# Side-chain preferences of a minibinder against a protein adenylyltransferase

## The starting interface

The starting design, an 88-residue minibinder, lay against a protein adenylyltransferase from Actinomycetes.

Target: MPGTQVLRNLFGITDSEELHDSERAVVYFRMMEFCARPLEGNFDYAHFRAIHHMLFQDVYEWAGQERTAPTGQFMVKDGHAYYPAGPELRKRAEALFAGLRRDDFFRGLAIEDFVPKLAELWGELNVVHSFREGNTRTQWMFFKALVEHAGHSLDIHRTEKDAEYRARFIAARYHSQDTGDNSQLATVLREVIS

Starting binder: MKTIDELVEMFAELYERKKRGEASGEEIREVFESLSVEQLIEAHERGSAEYPGFSVAFFFMFKYASPFSDGDGDGFDDDDRDARWVPR

Backbone model:
């Protein structure tokens, strides 16, 4: 988008706030749809990308696709760095999902063993930051499906209904990203997993 | 109990009334809140398959029913549109 901070979109919207409002509403509907009719898959990177496509198919032409920029440098948001696009991003993502498969998708673990493993994977996948937009919503939908596959339940509505929880989740995820210590993220995730 | 075809017709009529200034955002919200998630999904699927433009009209109206109509976020911190690039 030449000289603009507005992402190219299927609505043809050129106003940033209008795009944001339309995107949130449409994606919220698709998240409701996902929760009622989860997109089946093998919990691999392709499945993760397919979930993004399902959520964003009405908003972005690139739904389900890895971001293509920057190559060879970090993507930065609010002072926090994320993987360079291209081979580094894809290689790291594939390694994380291979590890998940090797760990049998965390099935058969008691909750006190399950949550720390989930927090580690969630933190690492967030640093990969596969998409130009919609990373957090895609993470929540993928991990809701993974948590249920493992025999537990994830409350996806807590961040919507509880601003204090939301702030703690955001801070915990940044702490994982900035320090490698996933204990805060595990704590906030344990509060919404049963 | 309304059938899915009846729901599709109801949403089409509601959209036309809204465009004419004959339905409020609150009325639209109440209609959406009166239906189950499954009814909404099926009506959107059926209407979109049968009528060009149904999905756009449906999502236009759903904005009034979404929790974000008053400016609150969706509870998910996606806002990467302002992300910038730095050298590695």
């Amino acid at each position: 988008m030449p000289g603009t901070q507005v992402l190219r979109n299927l609505f043809g919207i050129t106003d940033s706030e209008e795009l944001h409002d339309s995107e949130r509403a449409v994606v919220y509907f698709r998240m409701m749809e996902f929760c009622a009719r989860p997109l089946e898959g093998n919990f691999d990177y392709a499945h993760f990308r397919a979930i993004h496509h399902m959520l964003f198919q009405d908003v972005y032409e690139w739904a389900g696709q890895e971001r293509t920029a920057p190559t060879g440098q970090f993507m930065v948001k609010d002072g926090h760095a994320y993987y360079p696009a291209g081979p580094e991003l894809r290689k790291r993502a594939e390694a994380l999902f291979a590890g998940l498969r090797r760990d049998d998708f965390f099935r058969g673990l008691a909750i006190e063993d399950f949550v720390p493993k989930l927090a580690e994977l969630w933190g690492e996948l967030n640093v990969v930051h596969s998409f130009r937009e919609g990373n957090t919503r895609t993470q929540w939908m993928f991990f809701k499906a993974l948590v249920e596959h493992a025999g537990h339940s994830l409350d996806i509505h807590r961040t919507e209904k509880d601003a204090e929880y939301r702030a703690r989740f955001i801070a915990a995820r940044y702490h994982s990203q900035d320090t490698g210590d996933n204990s805060q993220l595990a704590t906030v995730l344990r509060e919404v997993i049963s | 109990m309304k059938t899915i075809d009846e729901l599709v017709e109801m949403f089409a009529e509601l959209y036309e009334r809204k465009k004419r200034g004959e339905a409020s955002g609150e009325e639209i919200r109440e209609v959406f809140e009166s239906l189950s998630v499954e009814q909404l999904i099926e009506a959107h699927e059926r209407g979109s398959a049968e009528y060009p433009g149904f999905s756009v009209a449906f999502f236009f109206m759903f904005k009034y029913a979404s929790p974000f109509s008053d400016g609150d976020g969706d509870g998910f911190d996606d806002d990467d549109r302002d992300a910038r690039w730095v050298p590695r």

All structures and effects on binding are a prediction model's estimates, and none was measured.

Binder helices 3 and 4 covered the target helix bearing A25, Y28 and F29. A long, acidic binder loop continued across the surface, placing F76 against target M31 and W140, and D78 against the backbone of target residues 135–137. Each variant was made from the best design at that point, called the parent. All mutations are in the binder.

## Helix 4 and the binder's tail

In this model, F62E+A83E+R84H appeared to leave the binder far worse at binding. No reliable pose emerged. F62 had packed on target A25, Y28 and F29, a nonpolar patch probably ill suited to glutamate. The changes at A83, which had rested on target M75, and R84, backbone-bonded to target V76, may also have contributed.

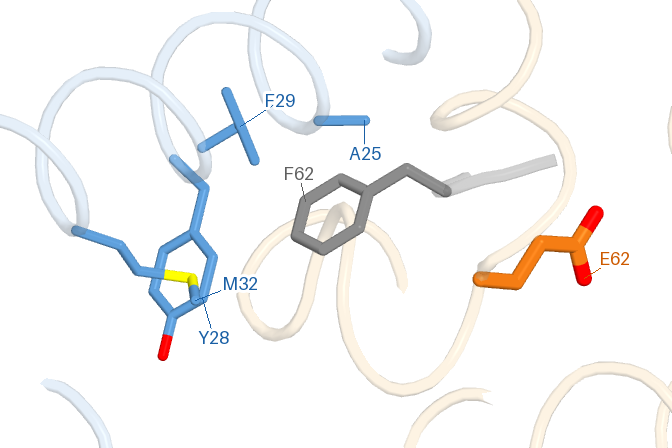
F62E laid onto the parent's pose near target A25, Y28 and F29, with the old side chain gray, the new one orange and target residues blue. Dashes in these pictures mark polar contacts in a single prediction; a bond that most other predictions lack is treated as absent in the text.

With F60I+A83S+P87N, binding was expected to increase, and this variant became the parent. Position 60 had no steady target contact before or after. In a shifted pose, S83 left target M75 and grazed E133, while N87 lost proline's slight contact with target Q73 and F74. These contacts did not explain the gain.

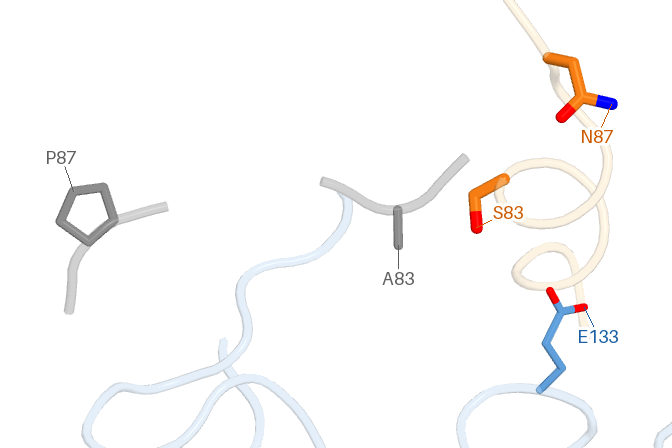
A83S and P87N with target E133, the old binder laid onto the new pose.

Versus the parent, F59H+D80T+R81Y was predicted to bind far worse. H59 kept phenylalanine's packing on target V26, F29 and D58 and added a hydrogen bond to D58. However, T80 and Y81 gave up salt bridges to target K77 and E23, respectively, making backbone hydrogen bonds instead. The lost charge pairs and the more polar ring at 59 may both have been costly.

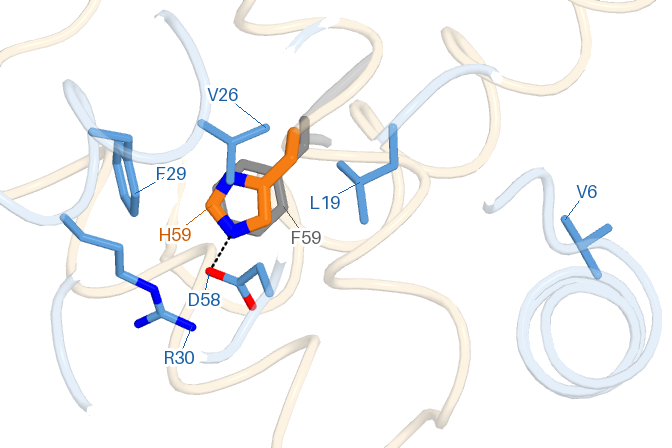
F59H beside target V26, F29 and D58.

L35I+V56I+F59L+G71D appeared in the model to weaken binding. I56 reached target L10, L59 kept the same partners as F59, and positions 35 and 71 still made no steady contact. Elsewhere, binder E42 and D74 lost salt bridges to target R37 and R137, which may have outweighed the new packing.

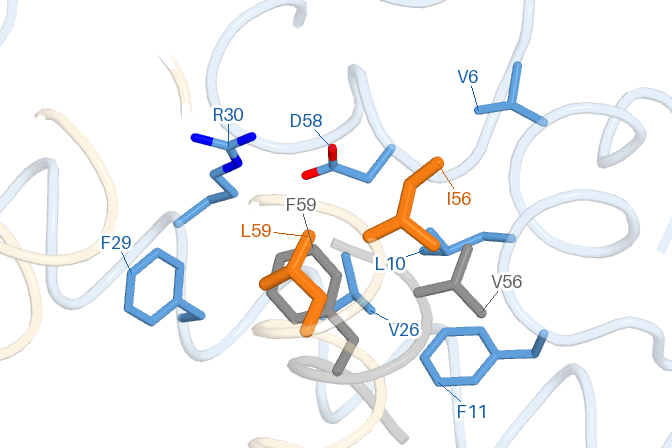
F59L and V56I near target L10, V26 and F29.

## The acidic loop and its hydrophobic anchor

For H44K+V56M+F76L, binding was expected to fall far below the parent's. K44 kept histidine's packing on target F29 but brought a positive charge near target R30, and M56 only brushed target D15. Whereas F76 had contacted target M31, T136, R137 and W140, L76 retained only W140 as the pose moved, suggesting that leucine filled this pocket poorly.

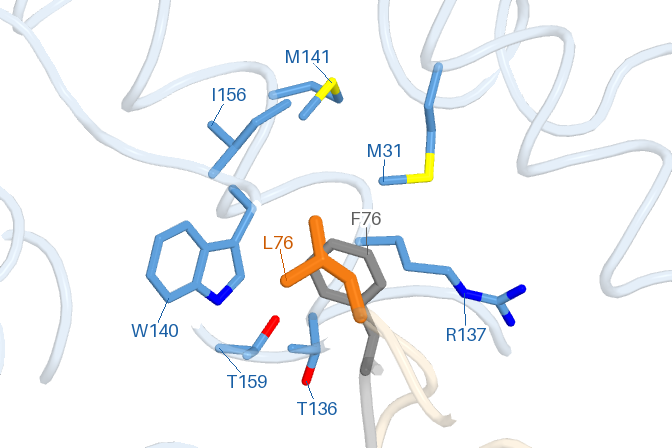
F76L among target M31, T136, R137 and W140.

Against the parent, F59V+D77Y+D78A had much weaker predicted binding. V59 kept only target V26. Y77 traded a salt bridge with target R173 for contacts with E23, R24 and R137. D78 had hydrogen-bonded to the backbone of target N135, T136 and R137 and formed a salt bridge with R137; alanine made no steady contact. Consecutive backbone NH groups often cradle an anion, so removing this carboxylate was probably expensive.

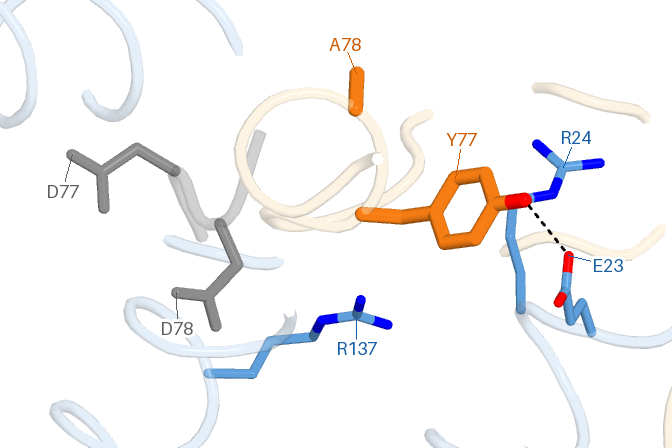
D77Y and D78A with target E23, R24 and R137, the old binder laid onto the new pose.

## The surface around target Y28 and F29

In this model, E45A+F58Y+F62N+D82S left the binder far less able to bind, and its placement was uncertain. A45 removed a salt bridge to target R37, while S82 replaced a residue that hardly met the target. Y58 and N62 added polar groups where two phenylalanines had covered target F29, plausibly spoiling that hydrophobic contact.

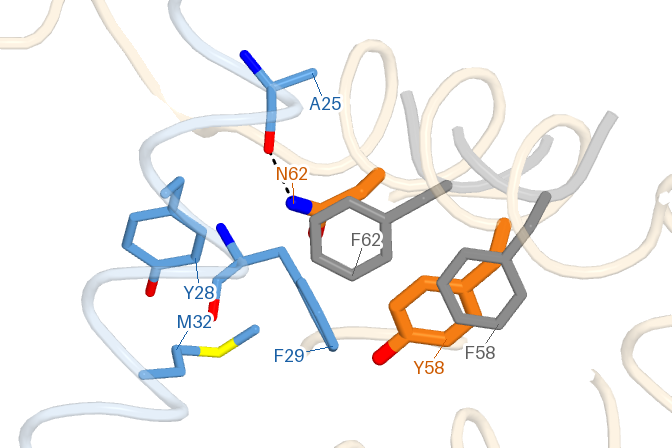
F62N and F58Y near target A25, Y28 and F29.

With F62Y+F68L+F76V+R81W, binding was expected to drop sharply. The model found no dependable pose. Three packing phenylalanines changed at once, including F68 on target R24, A25 and Y28, and the arginine paired with target E23 was removed. No single cause could be identified.

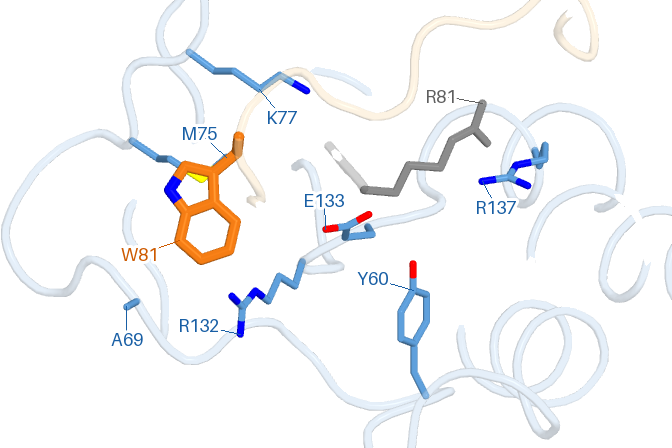
R81W laid onto the parent's pose near target M75, R132 and E133.

Versus the parent, F58L+K63R+D72E was predicted to bind far worse. L58 still met target F29, E72 lost a marginal contact with target R24, and R63 added a salt bridge to target E18. The shifted pose also gained packing on target L10 and F11, so the contacts offered little explanation.

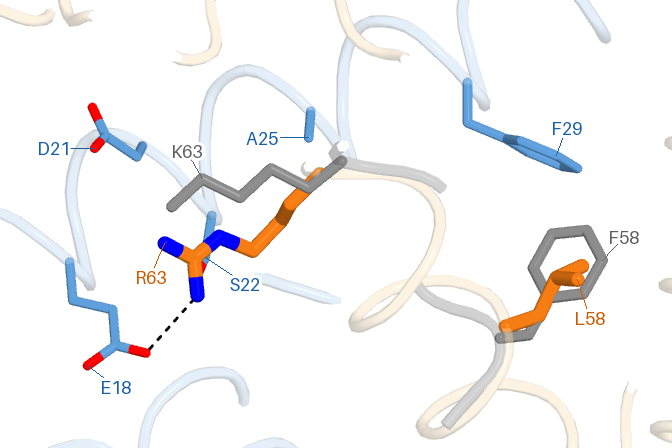
K63R and F58L beside target E18, S22, A25 and F29.

K63R+F76L+R81M appeared to make the modelled binder worse at binding. R63 again paired with target E18, while M81 exchanged the salt bridge to target E23 for packing on M75 and a backbone bond to R132. L76 lost target M31, R137 and W140, and neighbouring binder D74 and G75 lost polar contacts, consistent with a loosened loop.

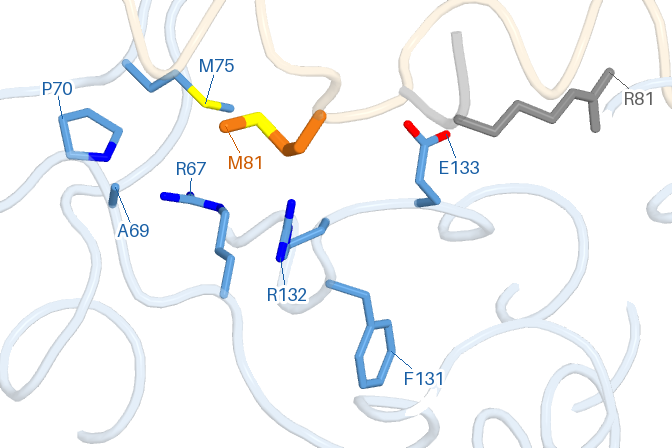
R81M near target M75 and R132, the old binder laid onto the new pose.

For H44F+F59L+K63L, binding was expected to decrease relative to the parent. F44 packed on target F29 and R30, L59 lost target V26, and L63 moved from target A25 to F11 and S22. In the altered pose, binder S66 and P67 left target A25 and Y28, perhaps offsetting the added hydrophobic contacts.

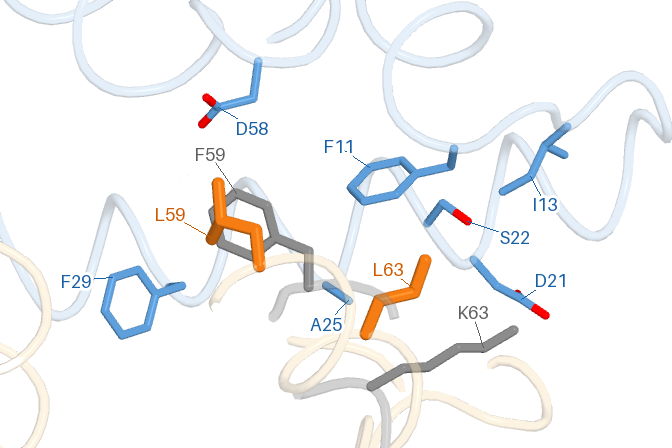
F59L and K63L near target F11, S22 and F29.

Compared with the parent, V56I+F59D+R81F had far poorer predicted binding. I56 gained packing on target F11, T14 and L19, and F81 lay on target E133 instead of pairing with E23. D59 lost target F29 and placed a negative charge beside target D58, a likely source of repulsion.

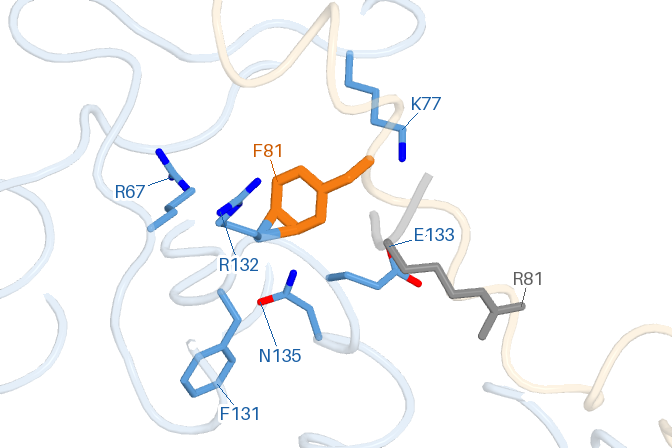
R81F near target R132 and E133, the old binder laid onto the new pose.

In this model, H44F+F62R+P67Y appeared to impair binding severely. The binder could not be placed with confidence. All three original residues had packed on target Y28 or F29. As with the earlier F62 replacements, that site may not have tolerated a more polar side chain, although the accompanying mutations prevented firm attribution.

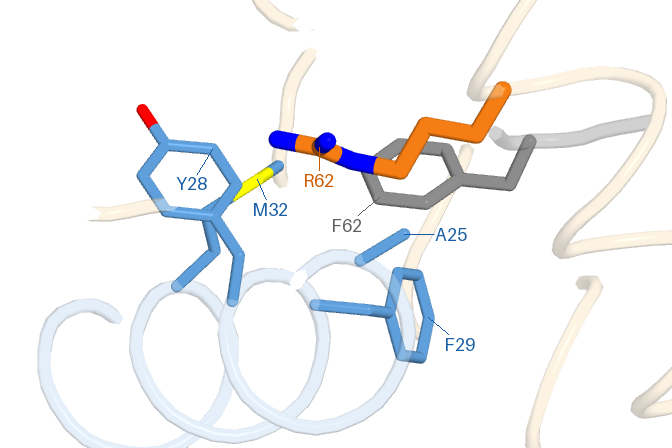
F62R laid onto the parent's pose near target A25, Y28 and F29.

## The loop and the flanks of helix 4

With H44K+S66L+F68W+D70P, binding was expected to rise, and the variant replaced the parent. L66 added target Y28 to serine's contact with A25, and W68 lay on target R24 and Y28. P70, like the aspartate before it, made no steady contact. The pose shifted, bringing binder V56 and F59 onto target L10 and F11. Broader nonpolar coverage may have helped, despite K44 again lying near target R30.

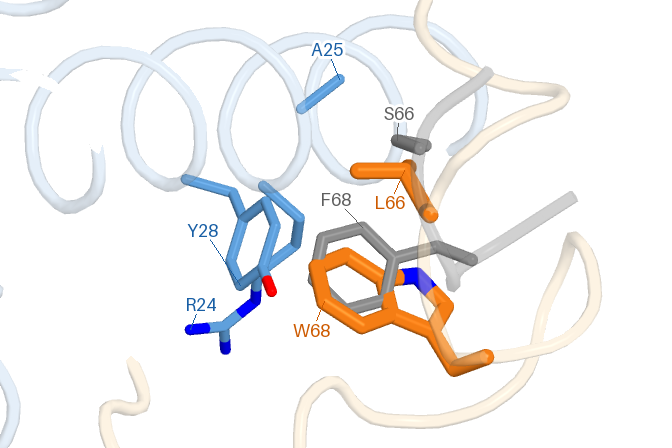
F68W and S66L against target R24, A25 and Y28.

Versus this parent, K63P+P67R+D78L was predicted to bind far worse. P63 lost a hydrogen bond to target S22 and may have distorted helix 4, while R67 gave up packing on target Y28 and E160. L78 lost the entire polar network at target residues 135–137, again suggesting that this site needed a carboxylate.

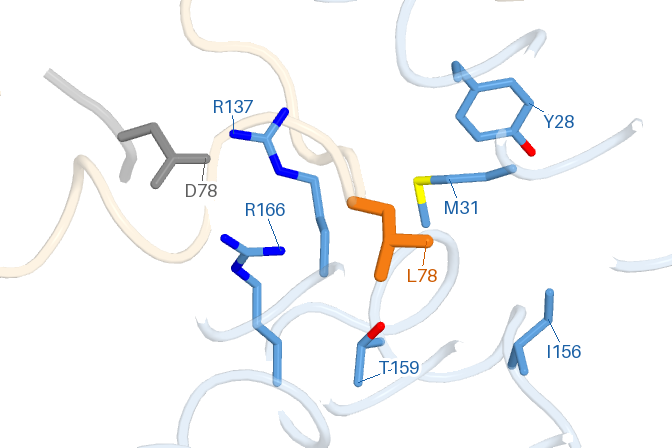
D78L near target R137, T159 and R166, the old binder laid onto the new pose.

V56M+G73S+W85P appeared in the model to improve binding and was retained. M56 kept valine's contacts with target L10 and F11, and binder F59 now also reached L10. S73 grazed target R166. P85 lost tryptophan's packing on target V76 and K77, and binder D77 lost its bonds to target T136 and R173. Closer packing around target L10 was one possible benefit, but the contacts explained the result only partly.

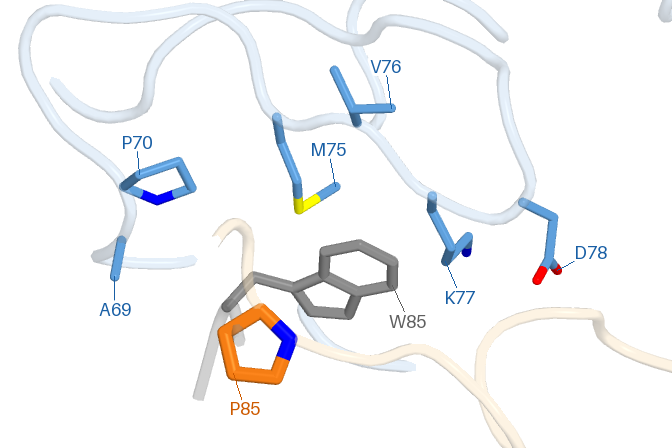
W85P near target M75, V76 and K77.

## What the target favors

This last variant was the best overall, with a confidently modelled interface and far better predicted binding than the start. It carried H44K+V56M+F60I+S66L+F68W+D70P+G73S+A83S+W85P+P87N.

Final binder: MKTIDELVEMFAELYERKKRGEASGEEIREVFESLSVEQLIEAKERGSAEYPGFSMAFFIMFKYALPWSPGDSDGFDDDDRDSRPVNR

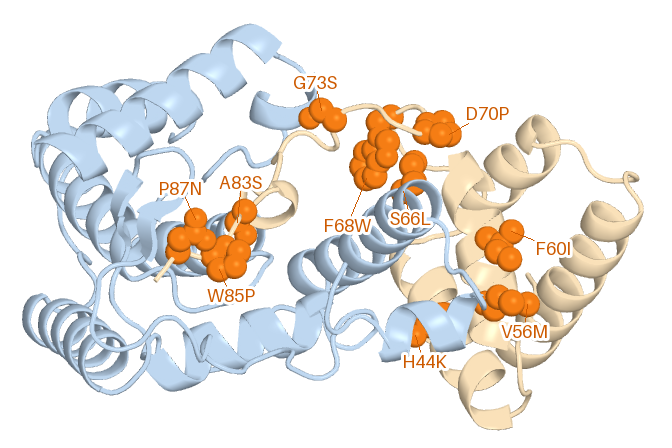
The final complex, with the target pale blue, the binder pale orange and side chains that differ from the start as orange spheres.

The predictions favored phenylalanine at binder positions 58, 59 and 62, around target F29, and at 76, against target M31 and W140. They favored aspartate at binder position 78, facing the backbone of target residues 135–137. Nonpolar binder residues at 56 and 60 covered target L10 and F11, and those at 66–68 covered target Y28, while acidic residues on helix 3 paired with target R37.

They disfavored polar or charged replacements at binder positions 59 and 62, smaller side chains at 58, 59 and 76, and loss of the carboxylate at 78. Every variant replacing binder K63 or R81 also fared worse. Because mutations were always combined, these preferences remain inferences from recurring patterns.